# Shaping a Minibinder Against a HicA Family Toxin

Our target is an addiction module toxin of the HicA family, from the Terrabacteria group.

Target sequence: MVLYAVPYKGKAVTQRDRLIERIRARPPEARFNDVRRLLEEYGWTFKRRKGSHAHFTKPGERTQTVPLVSGRYVKRYILDEIIDRLGLDE

Starting binder sequence: SEEEELLRLFRRARRDFLEHVAAVRRERANGEVSDEEAEELLRKLVRIHRRVRRIYLRRYRRRAQ

Modelled complex:
């Protein structure tokens, strides 16, 4: 329930923070479940998967489409696009 | 060099973009997506590809100063 952990620079390191860092490392391929969890942390709702494409919605936003490879992997260039859309590129 | 890395990223992105386009075409042919959905997916893939190229250029410019 509480995400409080050992302080780091005056802030707790959360599960969300670890997920963000894993995705920002831009692995050659990331698992869809990690990408889904990241998007959900930023208010996106997984709606459905049609073929090899997953669709996410957020009120007031254009749909985020996530192409998949081998049914479960997300290529690095898609990660770069998602990171940019979420404002995590800094 | 930074330019060589940029060109490598562009080539990889283009290759992966074309792979995804081919997948949409197969899924349309197989009936997994409708003609309308396939057209929308292709438009989204083009948009994503263009944005990614901009991201890589921005990254290169920062590194080149």
């Amino acid at each position: 329930m509480v995400l409080y952990a050992v302080p780091y620079k005056g802030k707790a390191v959360t599960q969300r923070d670890r997920l963000i860092e894993r995705i920002r490392a831009r692995p050659p391929e990331a698992r869809f479940n990690d990408v889904r969890r990241l998007l959900e942390e930023y208010g996106w709702t997984f709606k459905r998967r049609k073929g090899s494409h997953a669709h996410f919605t957020k009120p007031g936003e254009r749909t985020q489409t996530v192409p998949l490879v081998s049914g479960r992997y997300v290529k690095r260039y898609i990660l770069d696009e998602i990171i940019d859309r979420l404002g995590l590129d800094e | 060099s930074e330019e060589e890395e940029l060109l490598r990223l562009f080539r990889r992105a283009r290759r992966d973009f074309l792979e995804h386009v081919a997948a949409v075409r197969r899924e349309r042919a197989n009936g997994e997506v409708s003609d309308e959905e396939a057209e929308e997916l292709l438009r989204k893939l083009v948009r994503i590809h263009r944005r990614v190229r901009r991201i890589y250029l921005r990254r290169y410019r920062r590194r080149a100063q």

Every structure and outcome we discuss is a model's prediction, and none has been measured in an experiment.

## Charged contacts on the two helices

We begin with Asp16Asn and Glu37Asp, and the verdict is a predicted gain in affinity. On the binder's first helix, Asn16 still rests against the target's Lys75 and Tyr77, but gives up the salt bridge to that lysine. On the second, position 37 trades a hydrogen bond with target His55 for a salt bridge with target Lys50. The new pairing may outweigh the lost one, though we cannot separate the mutations. Both go into our working design.

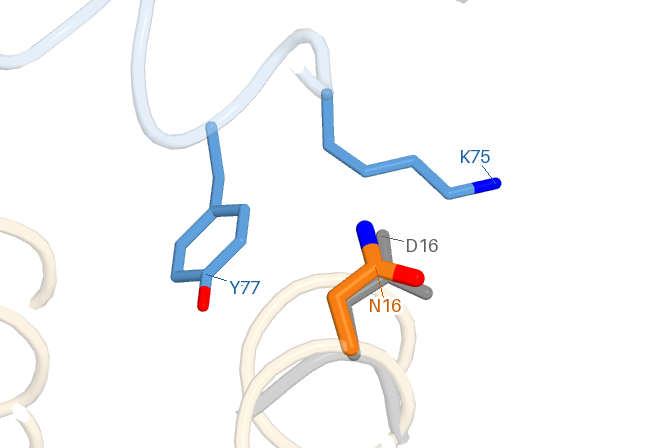
Asp16Asn beside target Lys75 and Tyr77, with the old side chain in gray, the new one in orange and target residues in blue. Throughout, dashed lines are the polar contacts of just the one model drawn; the text goes by what most predictions agree on, which may be fewer bonds.

Assuming the binder now acquires Glu19Pro, Lys44Leu and Arg59Gln, the complex is expected to be far less stable. Binder Glu19 and Lys44 only graze the target, but Arg59 has a salt bridge to target Asp80 that glutamine cannot keep. Proline also tends to break a helix. The model finds no reliable placement for this variant, so these explanations remain inferences.

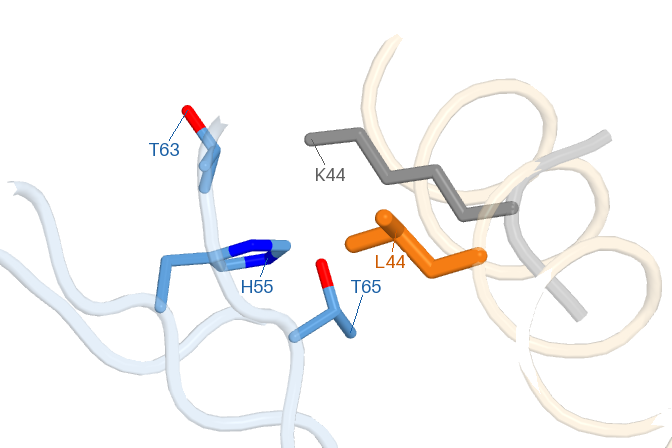
Lys44Leu, overlaid on the earlier pose, near target His55, Thr63 and Thr65.

## Around the target's Pro67 and Tyr77, and the flanking charges

The variant His20Met, Val33Ile, Arg58Lys shows a large loss in computed affinity. Met20 keeps the histidine's contacts with target Pro67 and Tyr77 and adds Ile78, while binder loop position 33 stays peripheral. Lys58, however, drops the salt bridge to target Asp84, and binder Ile48 slips off target Pro67. A new hydrogen bond from binder His49 to target Tyr77 apparently does not compensate.

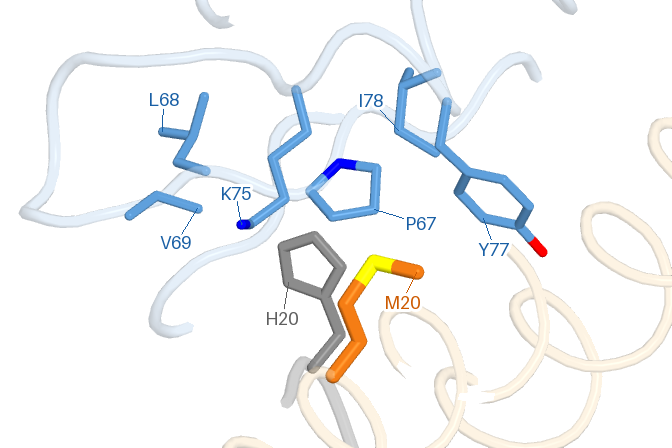
His20Met among target residues including Pro67, Tyr77 and Ile78.

What Leu41Ser and Ile48Leu produce is much weaker predicted binding. In the working design, both sit on the second helix, Leu41 against target His53 and Ile48 against target Pro67 and Glu81. One mutation shrinks a side chain and makes it polar, and the other moves a branch point. The combination may disturb the fit, but we have no dependable structure to tell us how.

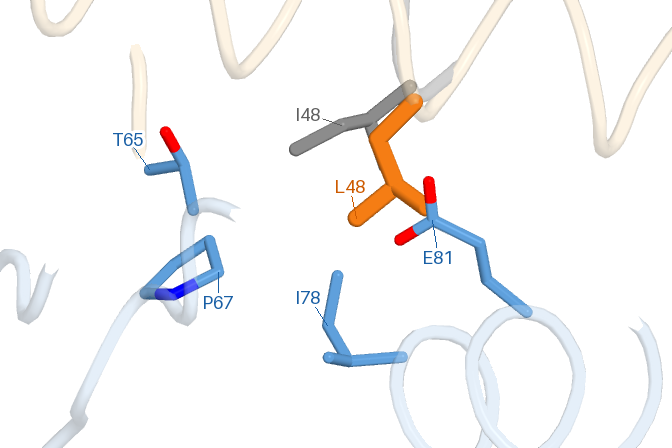
Ile48Leu, overlaid on the earlier pose, near target Pro67, Ile78 and Glu81.

By the model's reckoning, the Glu19Asp, Glu40Phe, Arg51Asn variant is a far weaker binder than the working design. Its position on the target is uncertain, but we can see what it gives up: binder Glu40 pairs with target Lys50, and binder Arg51 with target Glu81. Losing both pairings at once plausibly matters more than shortening the binder's lightly engaged Glu19.

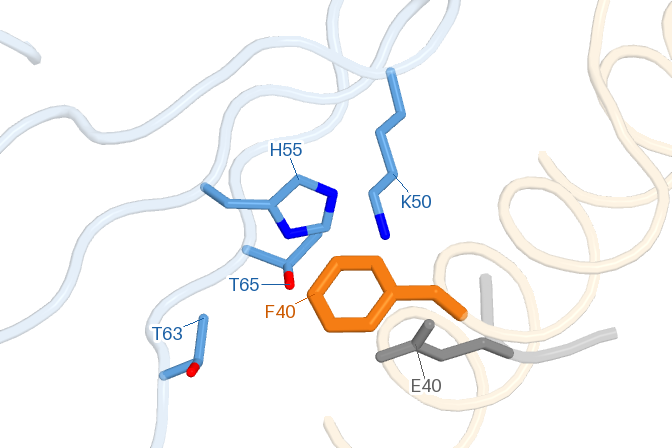
Glu40Phe, overlaid on the earlier pose, near target Lys50 and His55.

Modeling suggests that, with His20Asn and Lys44Glu, the binder loses much of its affinity. No convincing complex emerges. Asparagine lacks the ring that binder His20 lays against target Pro67 and Tyr77, so losing that ring is one candidate. The other is the charge reversal at binder position 44, which skims target His55, Thr63 and Thr65.

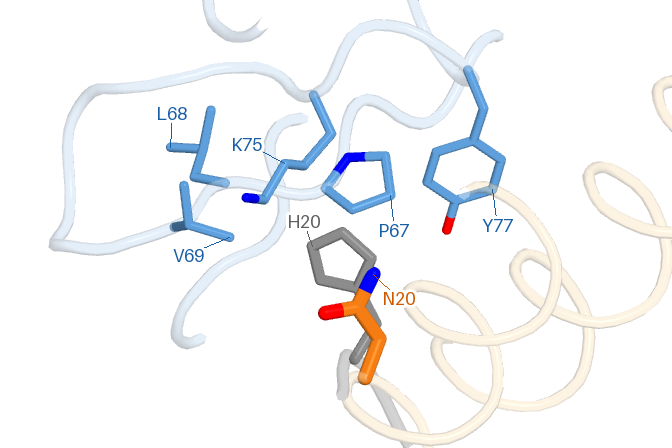
His20Asn, overlaid on the earlier pose, near target Pro67 and Tyr77.

Next come Glu40Val, Leu41Phe and Arg58His, and the predicted verdict is a large loss. Binder positions 40 and 58 surrender the charges that pair with target Lys50 and Asp84, and a bulky ring replaces the leucine beside target His53. Crowding may compound the missing salt bridges, although the model cannot place the variant well enough to show it.

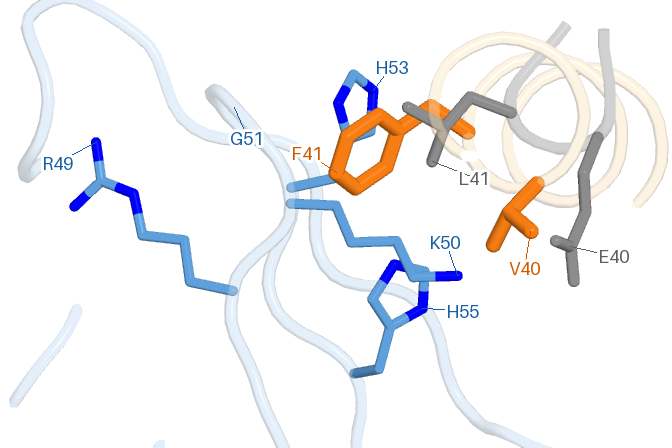
Leu41Phe and Glu40Val, overlaid on the earlier pose, near target Lys50, His53 and His55.

If the binder takes on Asn16Met, His20Asp and Ile55Val, the modeled complex is much less stable. Its geometry is unresolved. In the working design, Asn16 and His20 both meet target Tyr77, and Ile55 leans on target Asp84. Putting a carboxylate against the target's Pro67 and Tyr77 rings could be costly, since it must shed water, but all three mutations alter existing contacts.

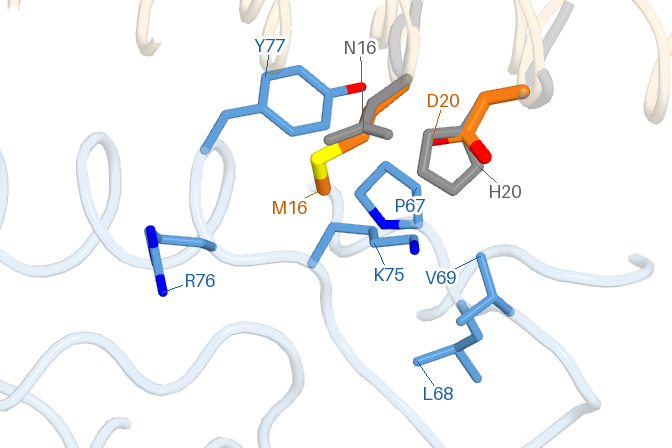
His20Asp and Asn16Met, overlaid on the earlier pose, near target Pro67, Lys75 and Tyr77.

The variant His49Val, set against the target, gives a gain in predicted affinity. The histidine, on the second helix, has no consistent partner on the target, whereas valine sits against target Tyr77. Binder Phe17 now reaches that ring too, and binder His20 hydrogen-bonds to it, although binder Arg47 and Ile48 each lose a contact. A compact hydrophobic residue seems to let both helices close around the tyrosine. Here one mutation earns the credit, and it joins the working design.

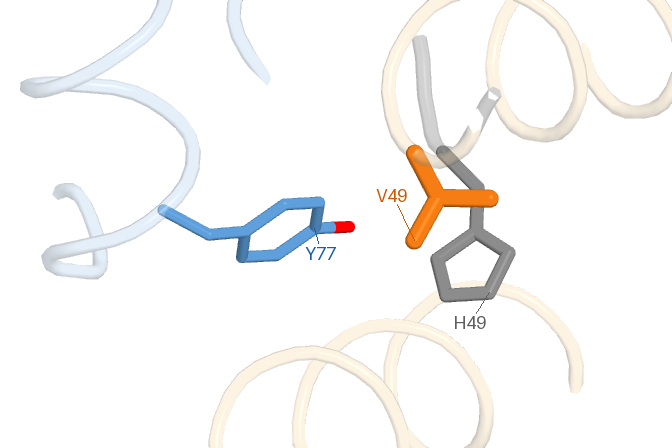
His49Val beside target Tyr77.

## From the target's Lys50 and His53 across to its helix

What Val33Met, Leu41His and Lys44Arg produce in the model is far weaker binding. Binder Val33 and Lys44 make only glancing contacts, while Leu41 lies against target His53. Longer side chains at the first two sites, or a rigid ring at the third, may fit poorly. Without a trustworthy placement, the cause stays open.

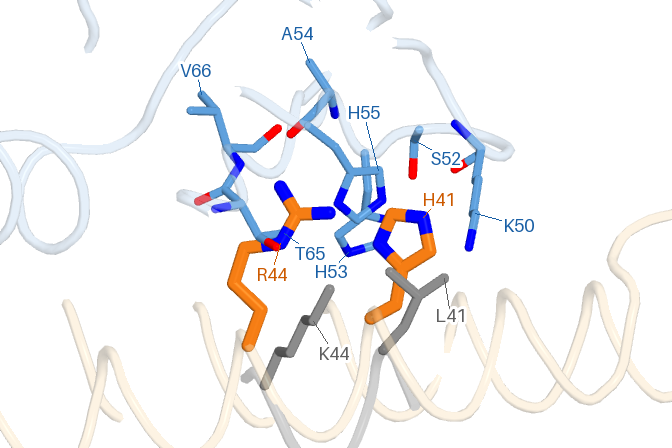
Leu41His and Lys44Arg, overlaid on the earlier pose, near target His53, His55 and Thr65.

As the model sees it, the Phe17Val, Val52Met, Arg59Lys variant binds far more weakly than the working design. Binder Phe17 and Val52 both touch target Tyr77, so shrinking one and lengthening the other could spoil the fit around that ring. Binder Lys59 stays positive but may pair less well with target Asp80. The computed complex is too uncertain to check either idea.

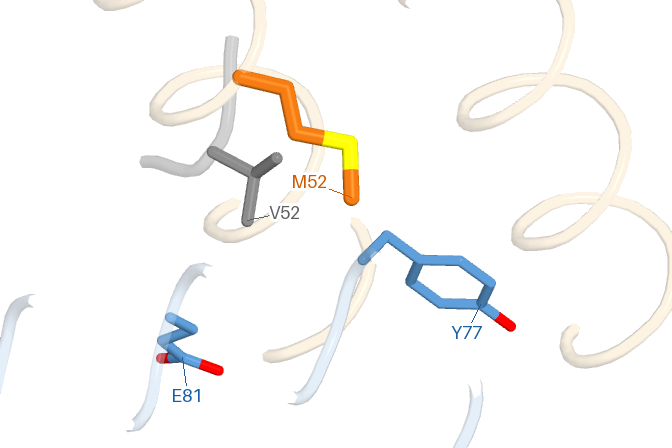
Val52Met with target Tyr77 and Glu81.

Modeling suggests that Glu27His with Glu32Arg costs the binder a great deal of affinity. Binder Glu27, late in the first helix, nestles against the target's Gly51 and Ser52 and hydrogen-bonds to the serine's backbone and side chain. Glu32, in the binder's loop, has no regular partner. Losing those hydrogen bonds is the natural suspicion, though the pair also makes this end more positive, and no clear binding mode remains.

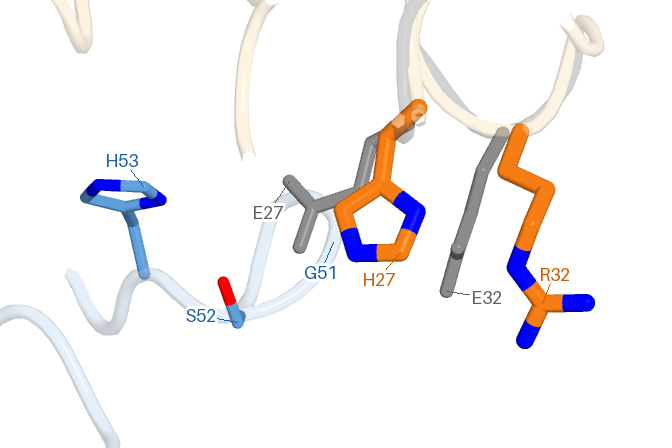
Glu27His and Glu32Arg, overlaid on the earlier pose, near target Gly51, Ser52 and His53.

For Glu32Lys with Arg59Lys, the computed verdict is a large loss. The model cannot settle on a complex, and the old contacts explain little: binder Glu32 holds nothing steadily, and position 59 keeps its charge. Perhaps target Asp80 needs arginine's reach and broad hydrogen-bonding group, or perhaps a positive residue is unwelcome in the binder's loop.

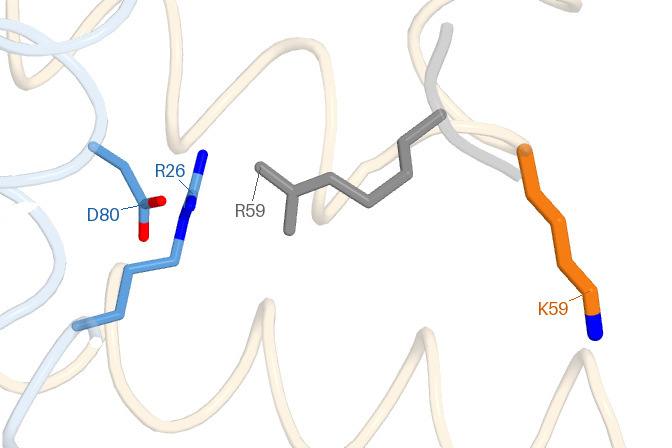
Arg59Lys, overlaid on the earlier pose, near target Arg26 and Asp80.

Assuming the binder acquires Phe17Leu, Leu41Glu and Lys44Gln, the complex is predicted to be far less stable. Binder position 17 loses the aromatic ring that meets target Tyr77, position 41 brings a long acidic side chain to target His53, and the loosely engaged position 44 loses its charge. Any of these could contribute, as the model offers no firm arrangement to inspect.

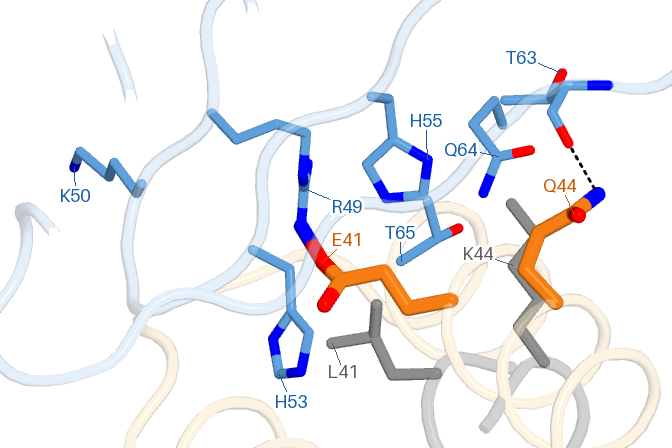
Leu41Glu and Lys44Gln with target residues including Lys50, His53, His55 and Thr65.

The variant Glu32Val, Glu40Leu shows essentially no change in computed affinity. Binder Val32 brushes target Gly51, Leu40 lets go of what is by now a faint contact with target Lys50, and binder Arg51 picks up a salt bridge to target Glu81. Neither replaced glutamate appears essential here. With no clear advantage, the working design stays as it is.

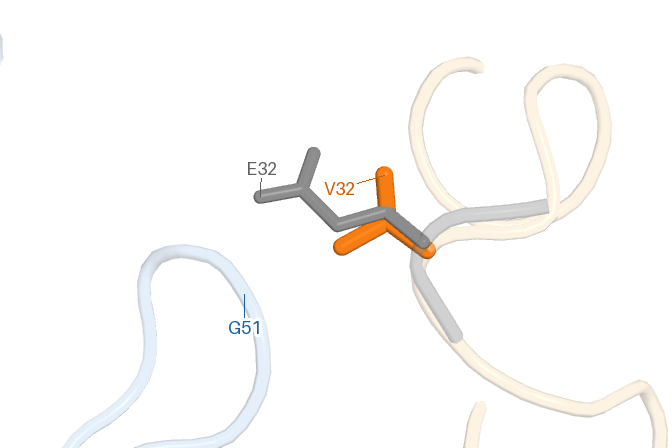
Glu32Val beside target Gly51.

What Asp37Asn, Arg58Lys and Arg59Leu produce is much weaker modeled binding. These binder positions form salt bridges at opposite ends of the second helix, with target Lys50, Asp84 and Asp80 respectively. Two charges disappear, and we have already seen lysine at 58 fail to hold its partner. Both ends may come loose, though the variant's placement is too doubtful to confirm it.

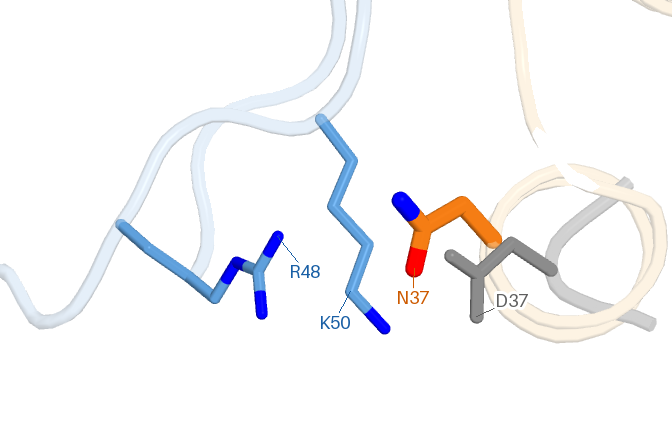
Asp37Asn, overlaid on the earlier pose, near target Arg48 and Lys50.

## The binder's first helix and position 41

By the model's reckoning, the Glu19Asp, Glu27Asp, Leu41Met variant is a far weaker binder than the working design. It also sits differently on the target. Binder Asp27 leaves target Gly51 and Ser52 for Lys75 and Tyr77, binder Met41 moves from target His53 to Tyr77, and binder Asp19 finds no lasting partner. Aspartate may be too short to keep the hydrogen bonds to the serine, though this variant does not isolate it.

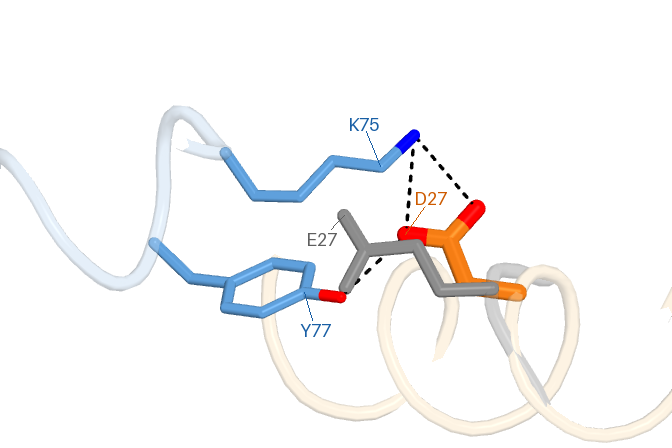
Glu27Asp beside target Lys75 and Tyr77, with the old binder overlaid on the new pose.

Modeling suggests that, with Arg12Glu, Ala23Ile and Leu41Ser, the binder gains affinity. Binder Arg12 faces a like charge in target Arg76, and glutamate turns that repulsion into a salt bridge. Binder Ile23 reaches target Val69, where alanine only skims target Ser52. Binder Ser41 stays against target His53 and adds a hydrogen bond to it. Each could help, and all three enter the working design. Since serine is tolerated here, its earlier loss alongside Ile48Leu may owe more to position 48, although the surrounding sequence differs.

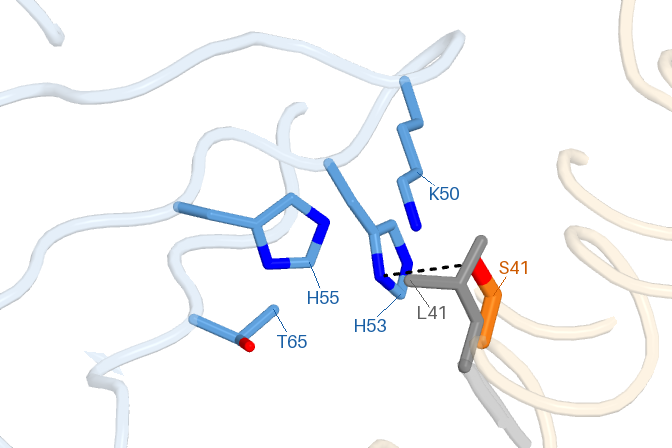
Leu41Ser near target Lys50, His53, His55 and Thr65.

## The interface as a whole

This variant is our best overall, carrying Arg12Glu, Asp16Asn, Ala23Ile, Glu37Asp, Leu41Ser and His49Val. It is predicted to bind far better than the starting design, and the model is confident of its interface.

Final binder sequence: SEEEELLRLFREARRNFLEHVAIVRRERANGEVSDEDAEESLRKLVRIVRRVRRIYLRRYRRRAQ

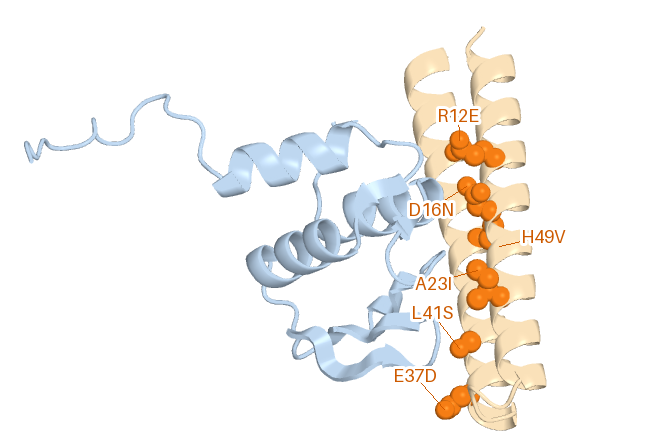
The whole final complex, with the target in pale blue, the binder in pale orange and side chains that differ from the start as orange spheres.

So what does this target want? At the center, the predictions favor a snug, largely hydrophobic enclosure for target Tyr77, built from binder Phe17, His20, Ile48, Val49 and Val52, with the histidine adding a hydrogen bond. Only the compact valine at 49 is tested alone, so the other preferences are inferences. Nearby, the best design places neutral Asn16 against target Lys75, hydrophobic Ile23 against target Val69, and small, polar Ser41 against target His53.

Around that center, the predictions favor complementary charges with enough reach: acidic binder residues at 12 and 37 for target Arg76 and Lys50, and binder arginines at 51, 58 and 59 for target Glu81, Asp84 and Asp80. They also favor glutamate at binder position 27, hydrogen-bonded to target Ser52. They argue against replacing binder His20, putting a ring or a long side chain at 41, and assuming that conservative swaps are safe: lysine at 58 or 59, aspartate at 27 and leucine at 48 appear only in variants predicted to bind far more weakly.